Substitutions in a minibinder against a peptidase S24/S26A/S26B/S26C domain-containing protein

The target is a peptidase S24/S26A/S26B/S26C domain-containing protein from the Microgenomates group.

Target sequence: MFLSLLKVKGHSMEPMMKNGSFFMASSIPFWFAEPKKGDVILFGAEGKNIVKKIVKIQNRKYFIEGENRLDSKRFAPIGKKDIAGKIIFKF

Starting minibinder: MSKLEREAAQVIRDIKDIVEDEDNPPEYAEKILNKVIRELKKLEKQIKKVKGKNKKKKKRKYLRIIRTIIRKVKKLLKKLKKKKKKKKN

Modelled complex:
Amino acid sequence: MFLSLLKVKGHSMEPMMKNGSFFMASSIPFWFAEPKKGDVILFGAEGKNIVKKIVKIQNRKYFIEGENRLDSKRFAPIGKKDIAGKIIFKF
Amino acid sequence: MSKLEREAAQVIRDIKDIVEDEDNPPEYAEKILNKVIRELKKLEKQIKKVKGKNKKKKKRKYLRIIRTIIRKVKKLLKKLKKKKKKKKN
């Protein structure tokens, strides 16, 4: 996806991104650089669009975590093709 | 209509919905539109940095579309400012 406007559902990215807030994601930044540690990304899992931060990259796998310490939900590392875009701004 | 054009149209509709939502204060909508314009201009600059003769057509296509989105969002901003001016008087 080239560019999308989306609404945050859930609390896993709080306080960085609050439930119900809007954000934009784009694949354009990843045309020029590989995803790196610290990037906040949108990826597909379980039929959902999910926002997380890349915390580690190893063997072409991206380890991802939420920003909310009260949310213990974790995902297995993902591949590059699972990454739909980079979060370019939040409201 | 291409996939890219459909995605652009959807983004424009989503932005328009934010502006037209009566629960959103005009100040909030204006802040969103200004931020959207700034970030889209950053993406335009990134697209301009694409190099290579074999990518010239693709670069041109994406530039045309991002500029169209920027233009449409600027129109929404102008309408919003006009609406605010009327209300103030």

Every structure and outcome here is a computed prediction, and nothing was measured.

The first mutant, D14V+V36I, ranks better than the starting design and becomes the current lead. On the binder's first helix, D14 lay against target L5, and valine there reaches target F22 as well. On the second helix, I36 keeps the valine's partners, target M24 and F89. Binder E7 and Q10 also gain hydrogen bonds to the backbone of target L3 and L5, respectively. Removing a charge from a greasy surface and adding a little bulk could both contribute.

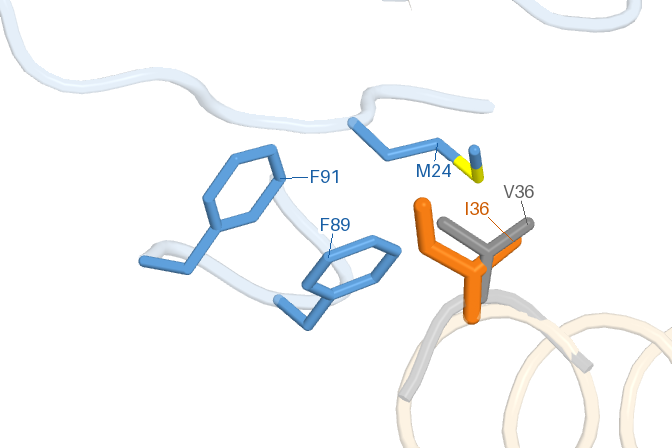
V36I beside target M24, F89 and F91, with the old side chain in gray, the new one in orange and target residues in blue. These views use one predicted model apiece and draw its polar contacts as dashes; some don't hold up in repeat predictions, and the text doesn't count them.

L4P is computed to be favorable and is carried forward. Proline touches target F2, just as leucine did, so the contacts do not explain the gain. Proline is often well tolerated in the first turn of a helix, which is where this one sits.

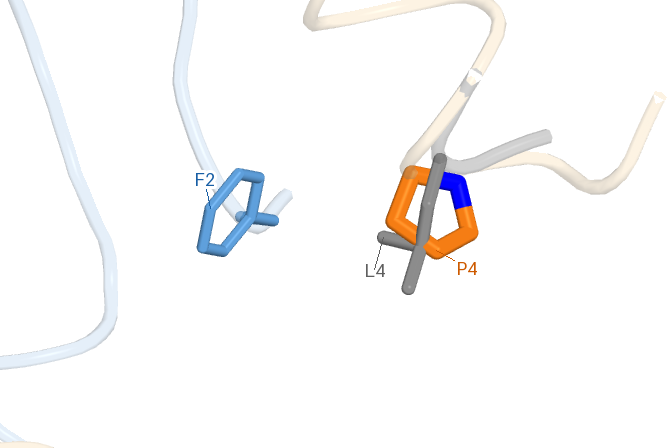
L4P beside target F2.

I15M+L43Y+Y62V ranks far worse than the current lead. Binder M15 still meets target L5, and V62, on the third helix, still meets target F2 and W31, though with a much smaller side chain. Binder L43 sat among target S26, I28, P29 and I88, and tyrosine loses S26. A poorly fitting ring at 43 or the missing ring at 62 could account for the drop.

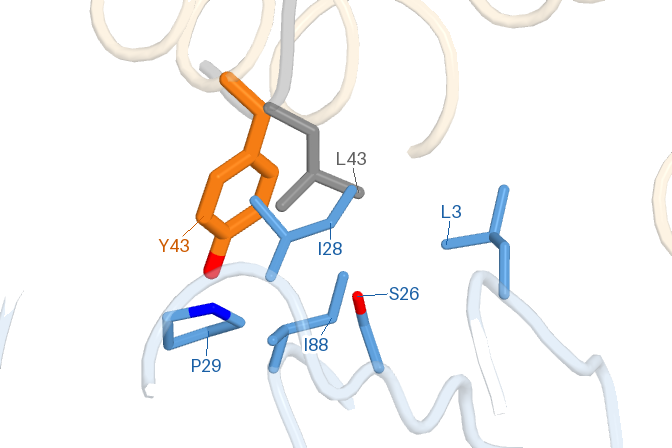
L43Y with target L3, S26, I28, P29 and I88.

Y28I+E39D is expected to hurt, so the current lead stays. Binder Y28 only grazed target F91, and isoleucine makes no lasting contact. D39 remains against target F89, but its shorter side chain offers less carbon to the ring and may bring the charge closer. Binder I18 and Q46 also lose target F91 and I28, respectively.

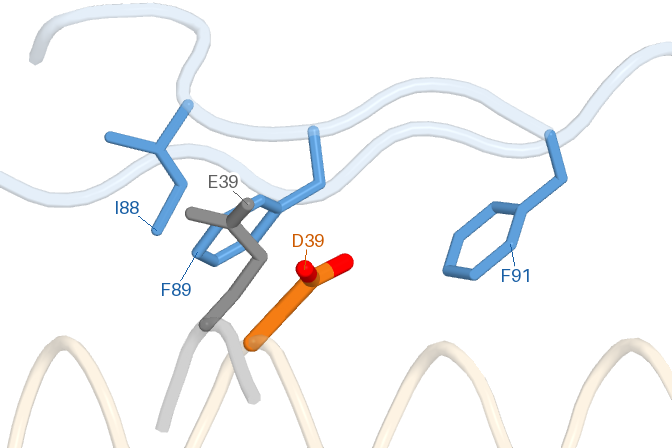
E39D with target I88, F89 and F91.

L43T+K49P is inferior by the score and is dropped. Of the leucine's partners, the small, polar threonine keeps only target I28. Binder K49 rested on target F32, a contact that proline gives up while probably straining the end of the second helix. Either loss could matter.

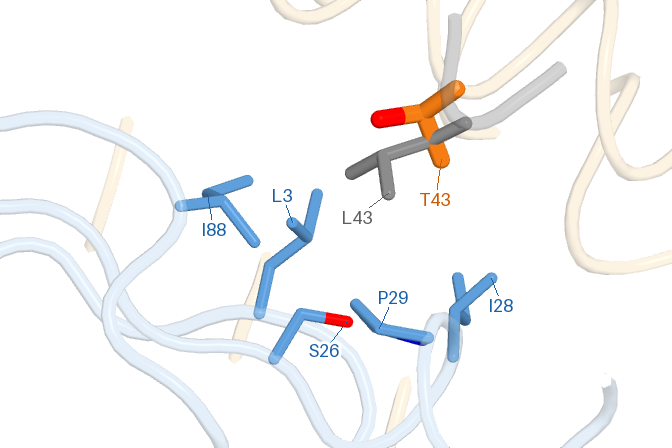
L43T with target L3, S26, I28, P29 and I88.

Y28N+L40Y is expected to be a weaker binder than the current lead. Asparagine loses the faint contact of binder Y28 with target F91. Y40 keeps the leucine's partners, target L3 and M24, but nearby binder L43 comes away from target S26 and I88. The larger ring may be displacing its neighbor.

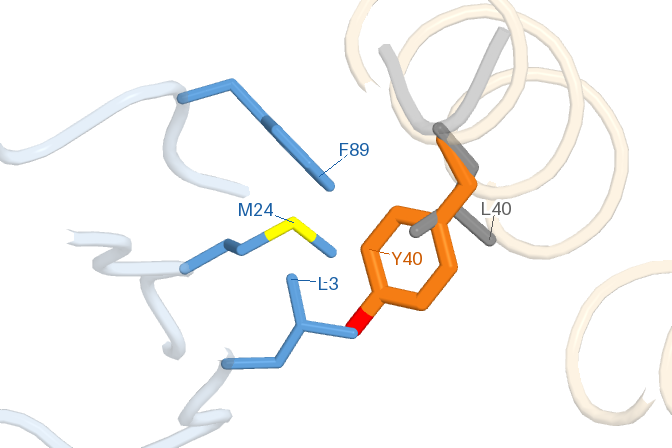
L40Y with target L3, M24 and F89.

I36Y+Y62L is computed to be strongly unfavorable. Binder Y36 adds target L5 and F91 to the existing M24 and F89, and L62 retains target F2 and W31. Touching more residues need not mean fitting better: tyrosine may crowd the site or bury its hydroxyl without a partner. This is also another large drop that includes loss of the ring at binder position 62.

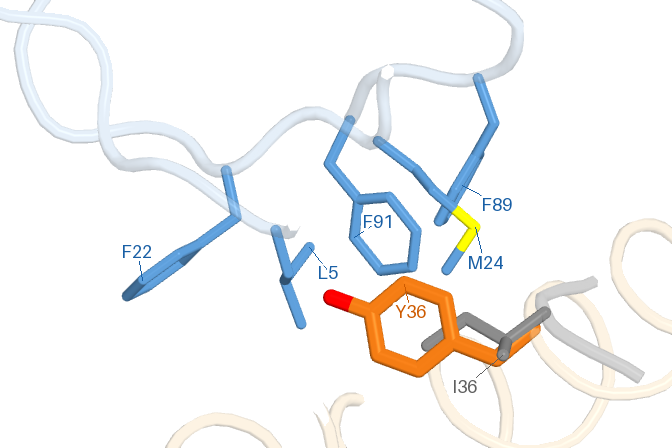
I36Y with target L5, F22, M24, F89 and F91.

K55R ranks about level with the current lead and is not adopted. This position lies in a binder loop, where neither lysine nor arginine engages the target consistently, and the charge is unchanged.

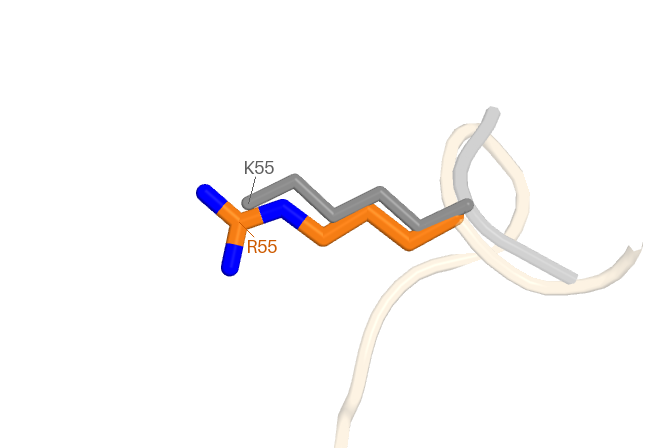
K55R, with no target residue near enough to draw.

E39V+K55R+I65V is computed to be roughly neutral, leaving the current lead in place. Binder V39 adds target I88 to the glutamate's contact with F89, and R55 stays clear of the target. V65 still reaches target F2, while binder P4 loses it. Small gains and losses may be cancelling.

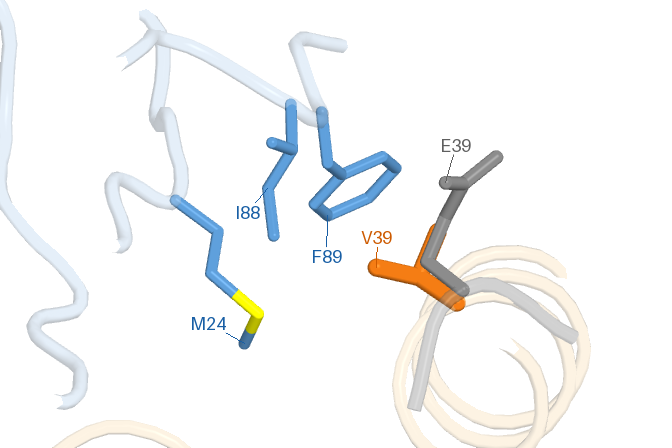
E39V with target M24, I88 and F89.

I32V is expected to make little difference and is set aside. Valine on the second helix touches target F91 as isoleucine did, so the extra methyl group seems dispensable. The hydrogen bond from binder Q10 to the backbone of target L5 disappears without evident cost.

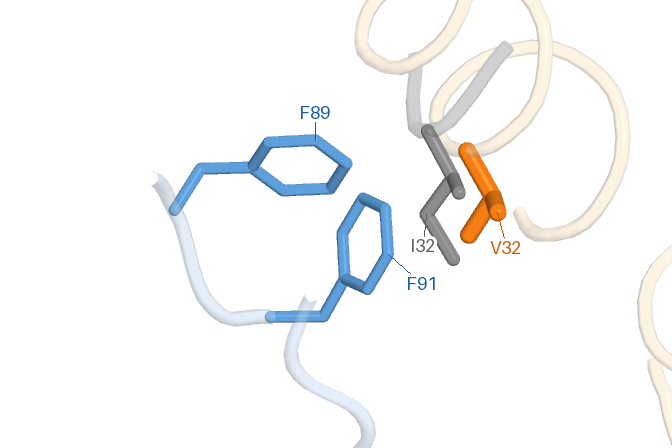
I32V beside target F89 and F91.

I15V+I47E ranks worse, and the current lead holds. Shortening binder I15 leaves only a glancing contact with target L5. Binder I47 lay against target I28, whereas glutamate meets W31 instead. A carboxylate is probably a poor match for this nonpolar patch, though the smaller residue at 15 may share the blame.

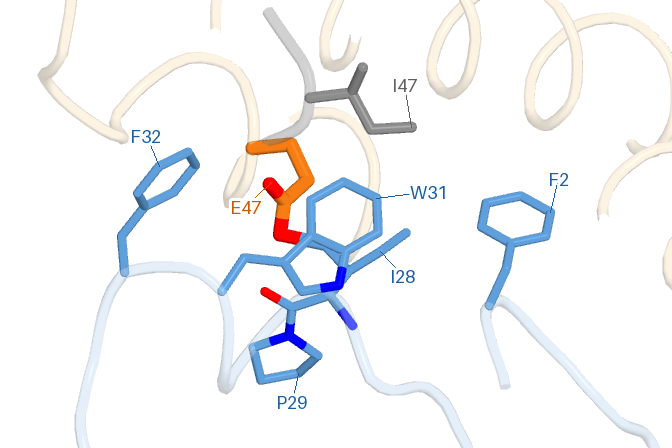
I47E with target F2, I28, P29, W31 and F32.

K35S+E39L is about even by the score and is not kept. Both binder positions touched target F89; serine now adds F91, and leucine adds M24 and I88. Meanwhile the hydrogen bonds from binder E7 and Q10 to the backbone of target L3 and L5 are lost, as is the contact of binder I18 with target F91. Added packing on one helix may be offset on the other.

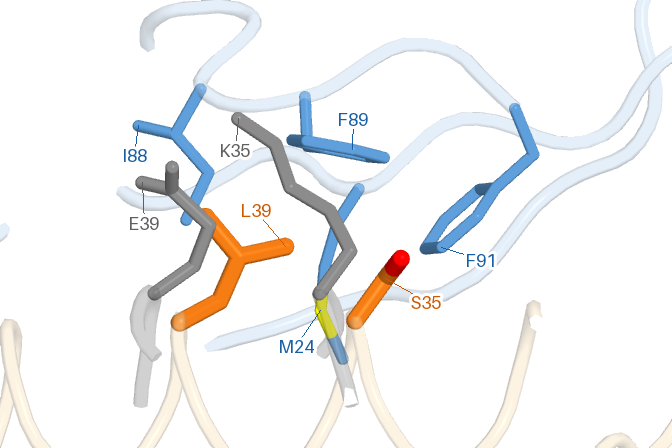
K35S+E39L with target M24, I88, F89 and F91.

Q10N ranks much the same as the current lead, which stays. The shorter amide no longer reaches the backbone of target L5. With this substitution tested alone, the glutamine's hydrogen bond appears to be worth little.

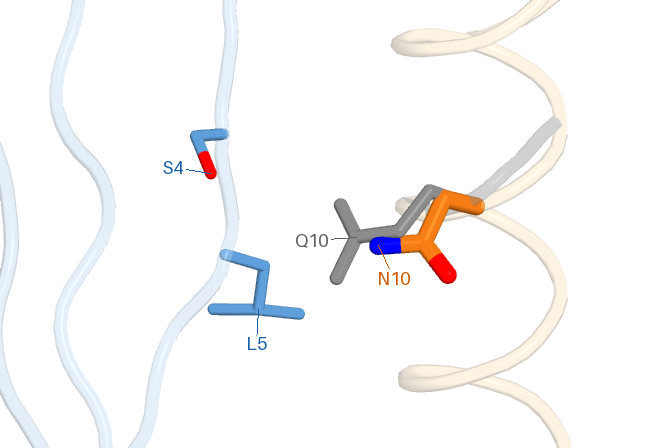
Q10N beside target S4 and L5.

Q46L+V50I+K55R is expected to be a stronger binder and becomes the current lead. Binder Q46 touched target I28 and F32, and leucine adds P29 while putting hydrocarbon in place of an amide. In the loop just beyond, I50 keeps target W31 but gives up F32. R55 remains away from the target and was neutral alone, so the gain probably comes from 46, 50 or both, through a better match to this hydrophobic target helix.

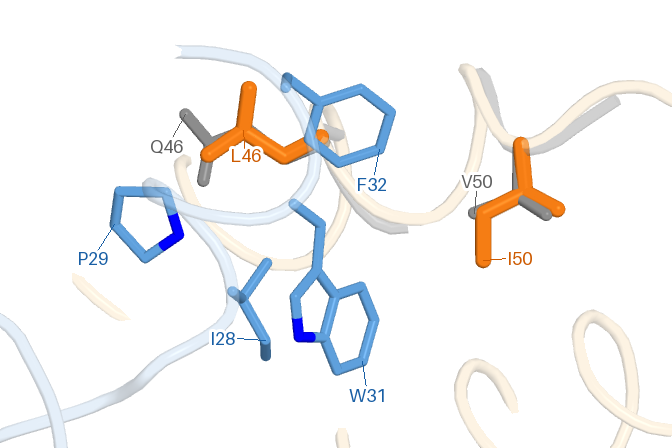
Q46L+V50I with target I28, P29, W31 and F32.

V14I+I32V is expected neither to help nor to hurt, and is not taken up. Binder I14 meets the same target L5 and F22 as valine, and V32 still meets target F91. Either branched side chain seems adequate at both positions.

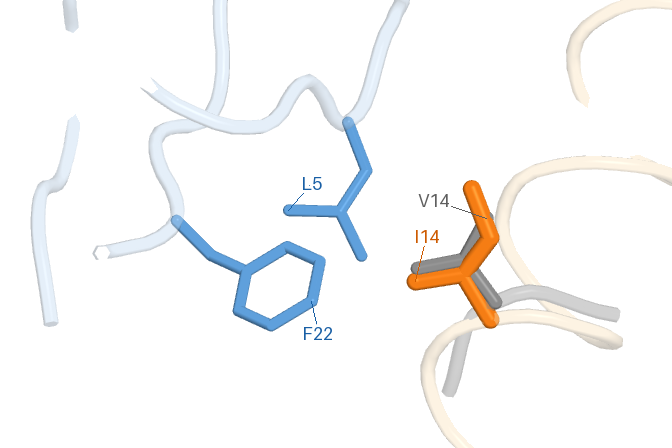
V14I beside target L5 and F22.

E7R+I50V+I66W is far inferior by the score. Binder E7 touched target M1 and hydrogen-bonded to the backbone of F2 and L3. Arginine stays near F2 and L3 but loses those bonds, as expected when a side-chain acceptor becomes a donor. V50 keeps target W31. On the third helix, I66 only brushed target F2, whereas tryptophan presses against F2, L3 and I28, and binder I47 loses F2. Both lost hydrogen bonds and crowding are plausible causes.

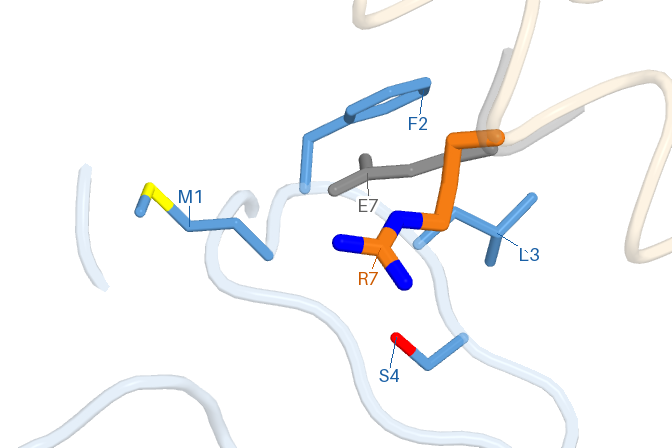
E7R with target M1, F2, L3 and S4.

I36K+I47F+Y62W ranks far worse than the current lead. The mutant cannot be placed reliably on the target, so its contacts are unknown. Previously, binder I36 met target M24 and F89, I47 met F2 and I28, and Y62 met F2 and W31. A charge at the first site and larger rings at the other two could each disrupt this packing.

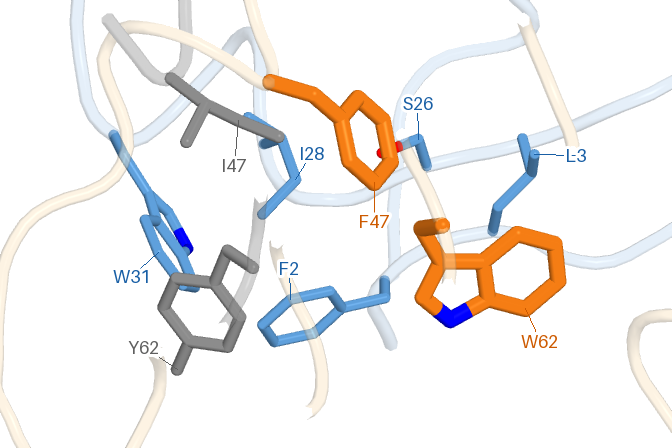
I47F+Y62W with target F2, L3, S26, I28 and W31.

I32V+K35G is computed to be favorable and becomes the current lead. Binder V32 keeps target F91, glycine all but gives up the lysine's contact with target F89, and binder I36 now reaches F91. Since I32V was neutral in earlier backgrounds, removing the lysine may be what lets the helix settle against these rings, although K35G is not tested alone.

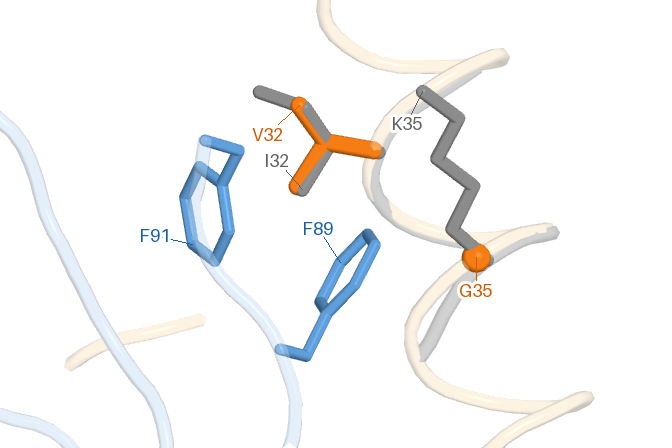
I32V+K35G beside target F89 and F91.

This mutant is the best design of the run, carrying L4P+D14V+I32V+K35G+V36I+Q46L+V50I+K55R. It ranks far better than the start, and its interface is predicted with confidence.

Final minibinder: MSKPEREAAQVIRVIKDIVEDEDNPPEYAEKVLNGIIRELKKLEKLIKKIKGKNRKKKKRKYLRIIRTIIRKVKKLLKKLKKKKKKKKN

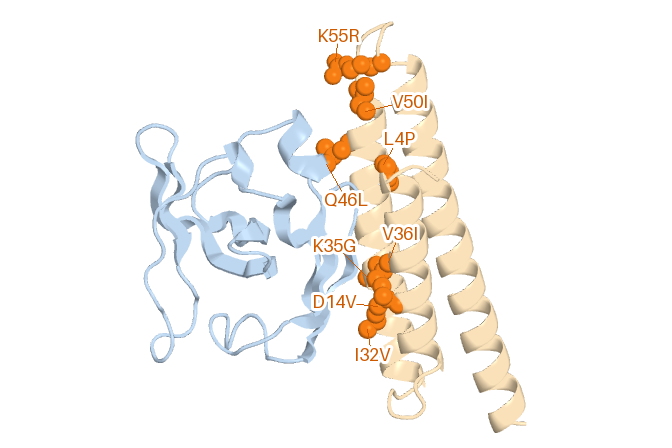
The final complex, with the target in pale blue, the binder in pale orange and side chains that differ from the start as orange spheres.

The predictions favor a binder that covers this target's hydrophobic face with modestly sized aliphatic side chains. On the binder's first helix, that means valine or isoleucine at 14, with V11, I15 and I18, across target L3, L5, F22 and F91. On the second, V32, I36 and L40 cover target F91, F89, M24 and L3, while L43, L46, I47 and the adjoining I50 cover the target helix from I28 to F32. Around target F2, the favored binder residues are proline at 4, glutamate at 7 to bond with the backbone, and tyrosine at 62, which also meets target W31. Glycine at binder position 35 is favored in combination with V32, and positions 10, 39 and 55 tolerate some variation.

The changes to avoid, judging from mutants that combined several substitutions, are aromatic rings at binder positions 36, 40, 43, 47 and 66, charges at 36 and 47, a small polar residue at 43, proline at 49, and replacement of E7, I15, Y28 or Y62. Throughout, the predictions favor a close nonpolar fit over simply touching more of the target.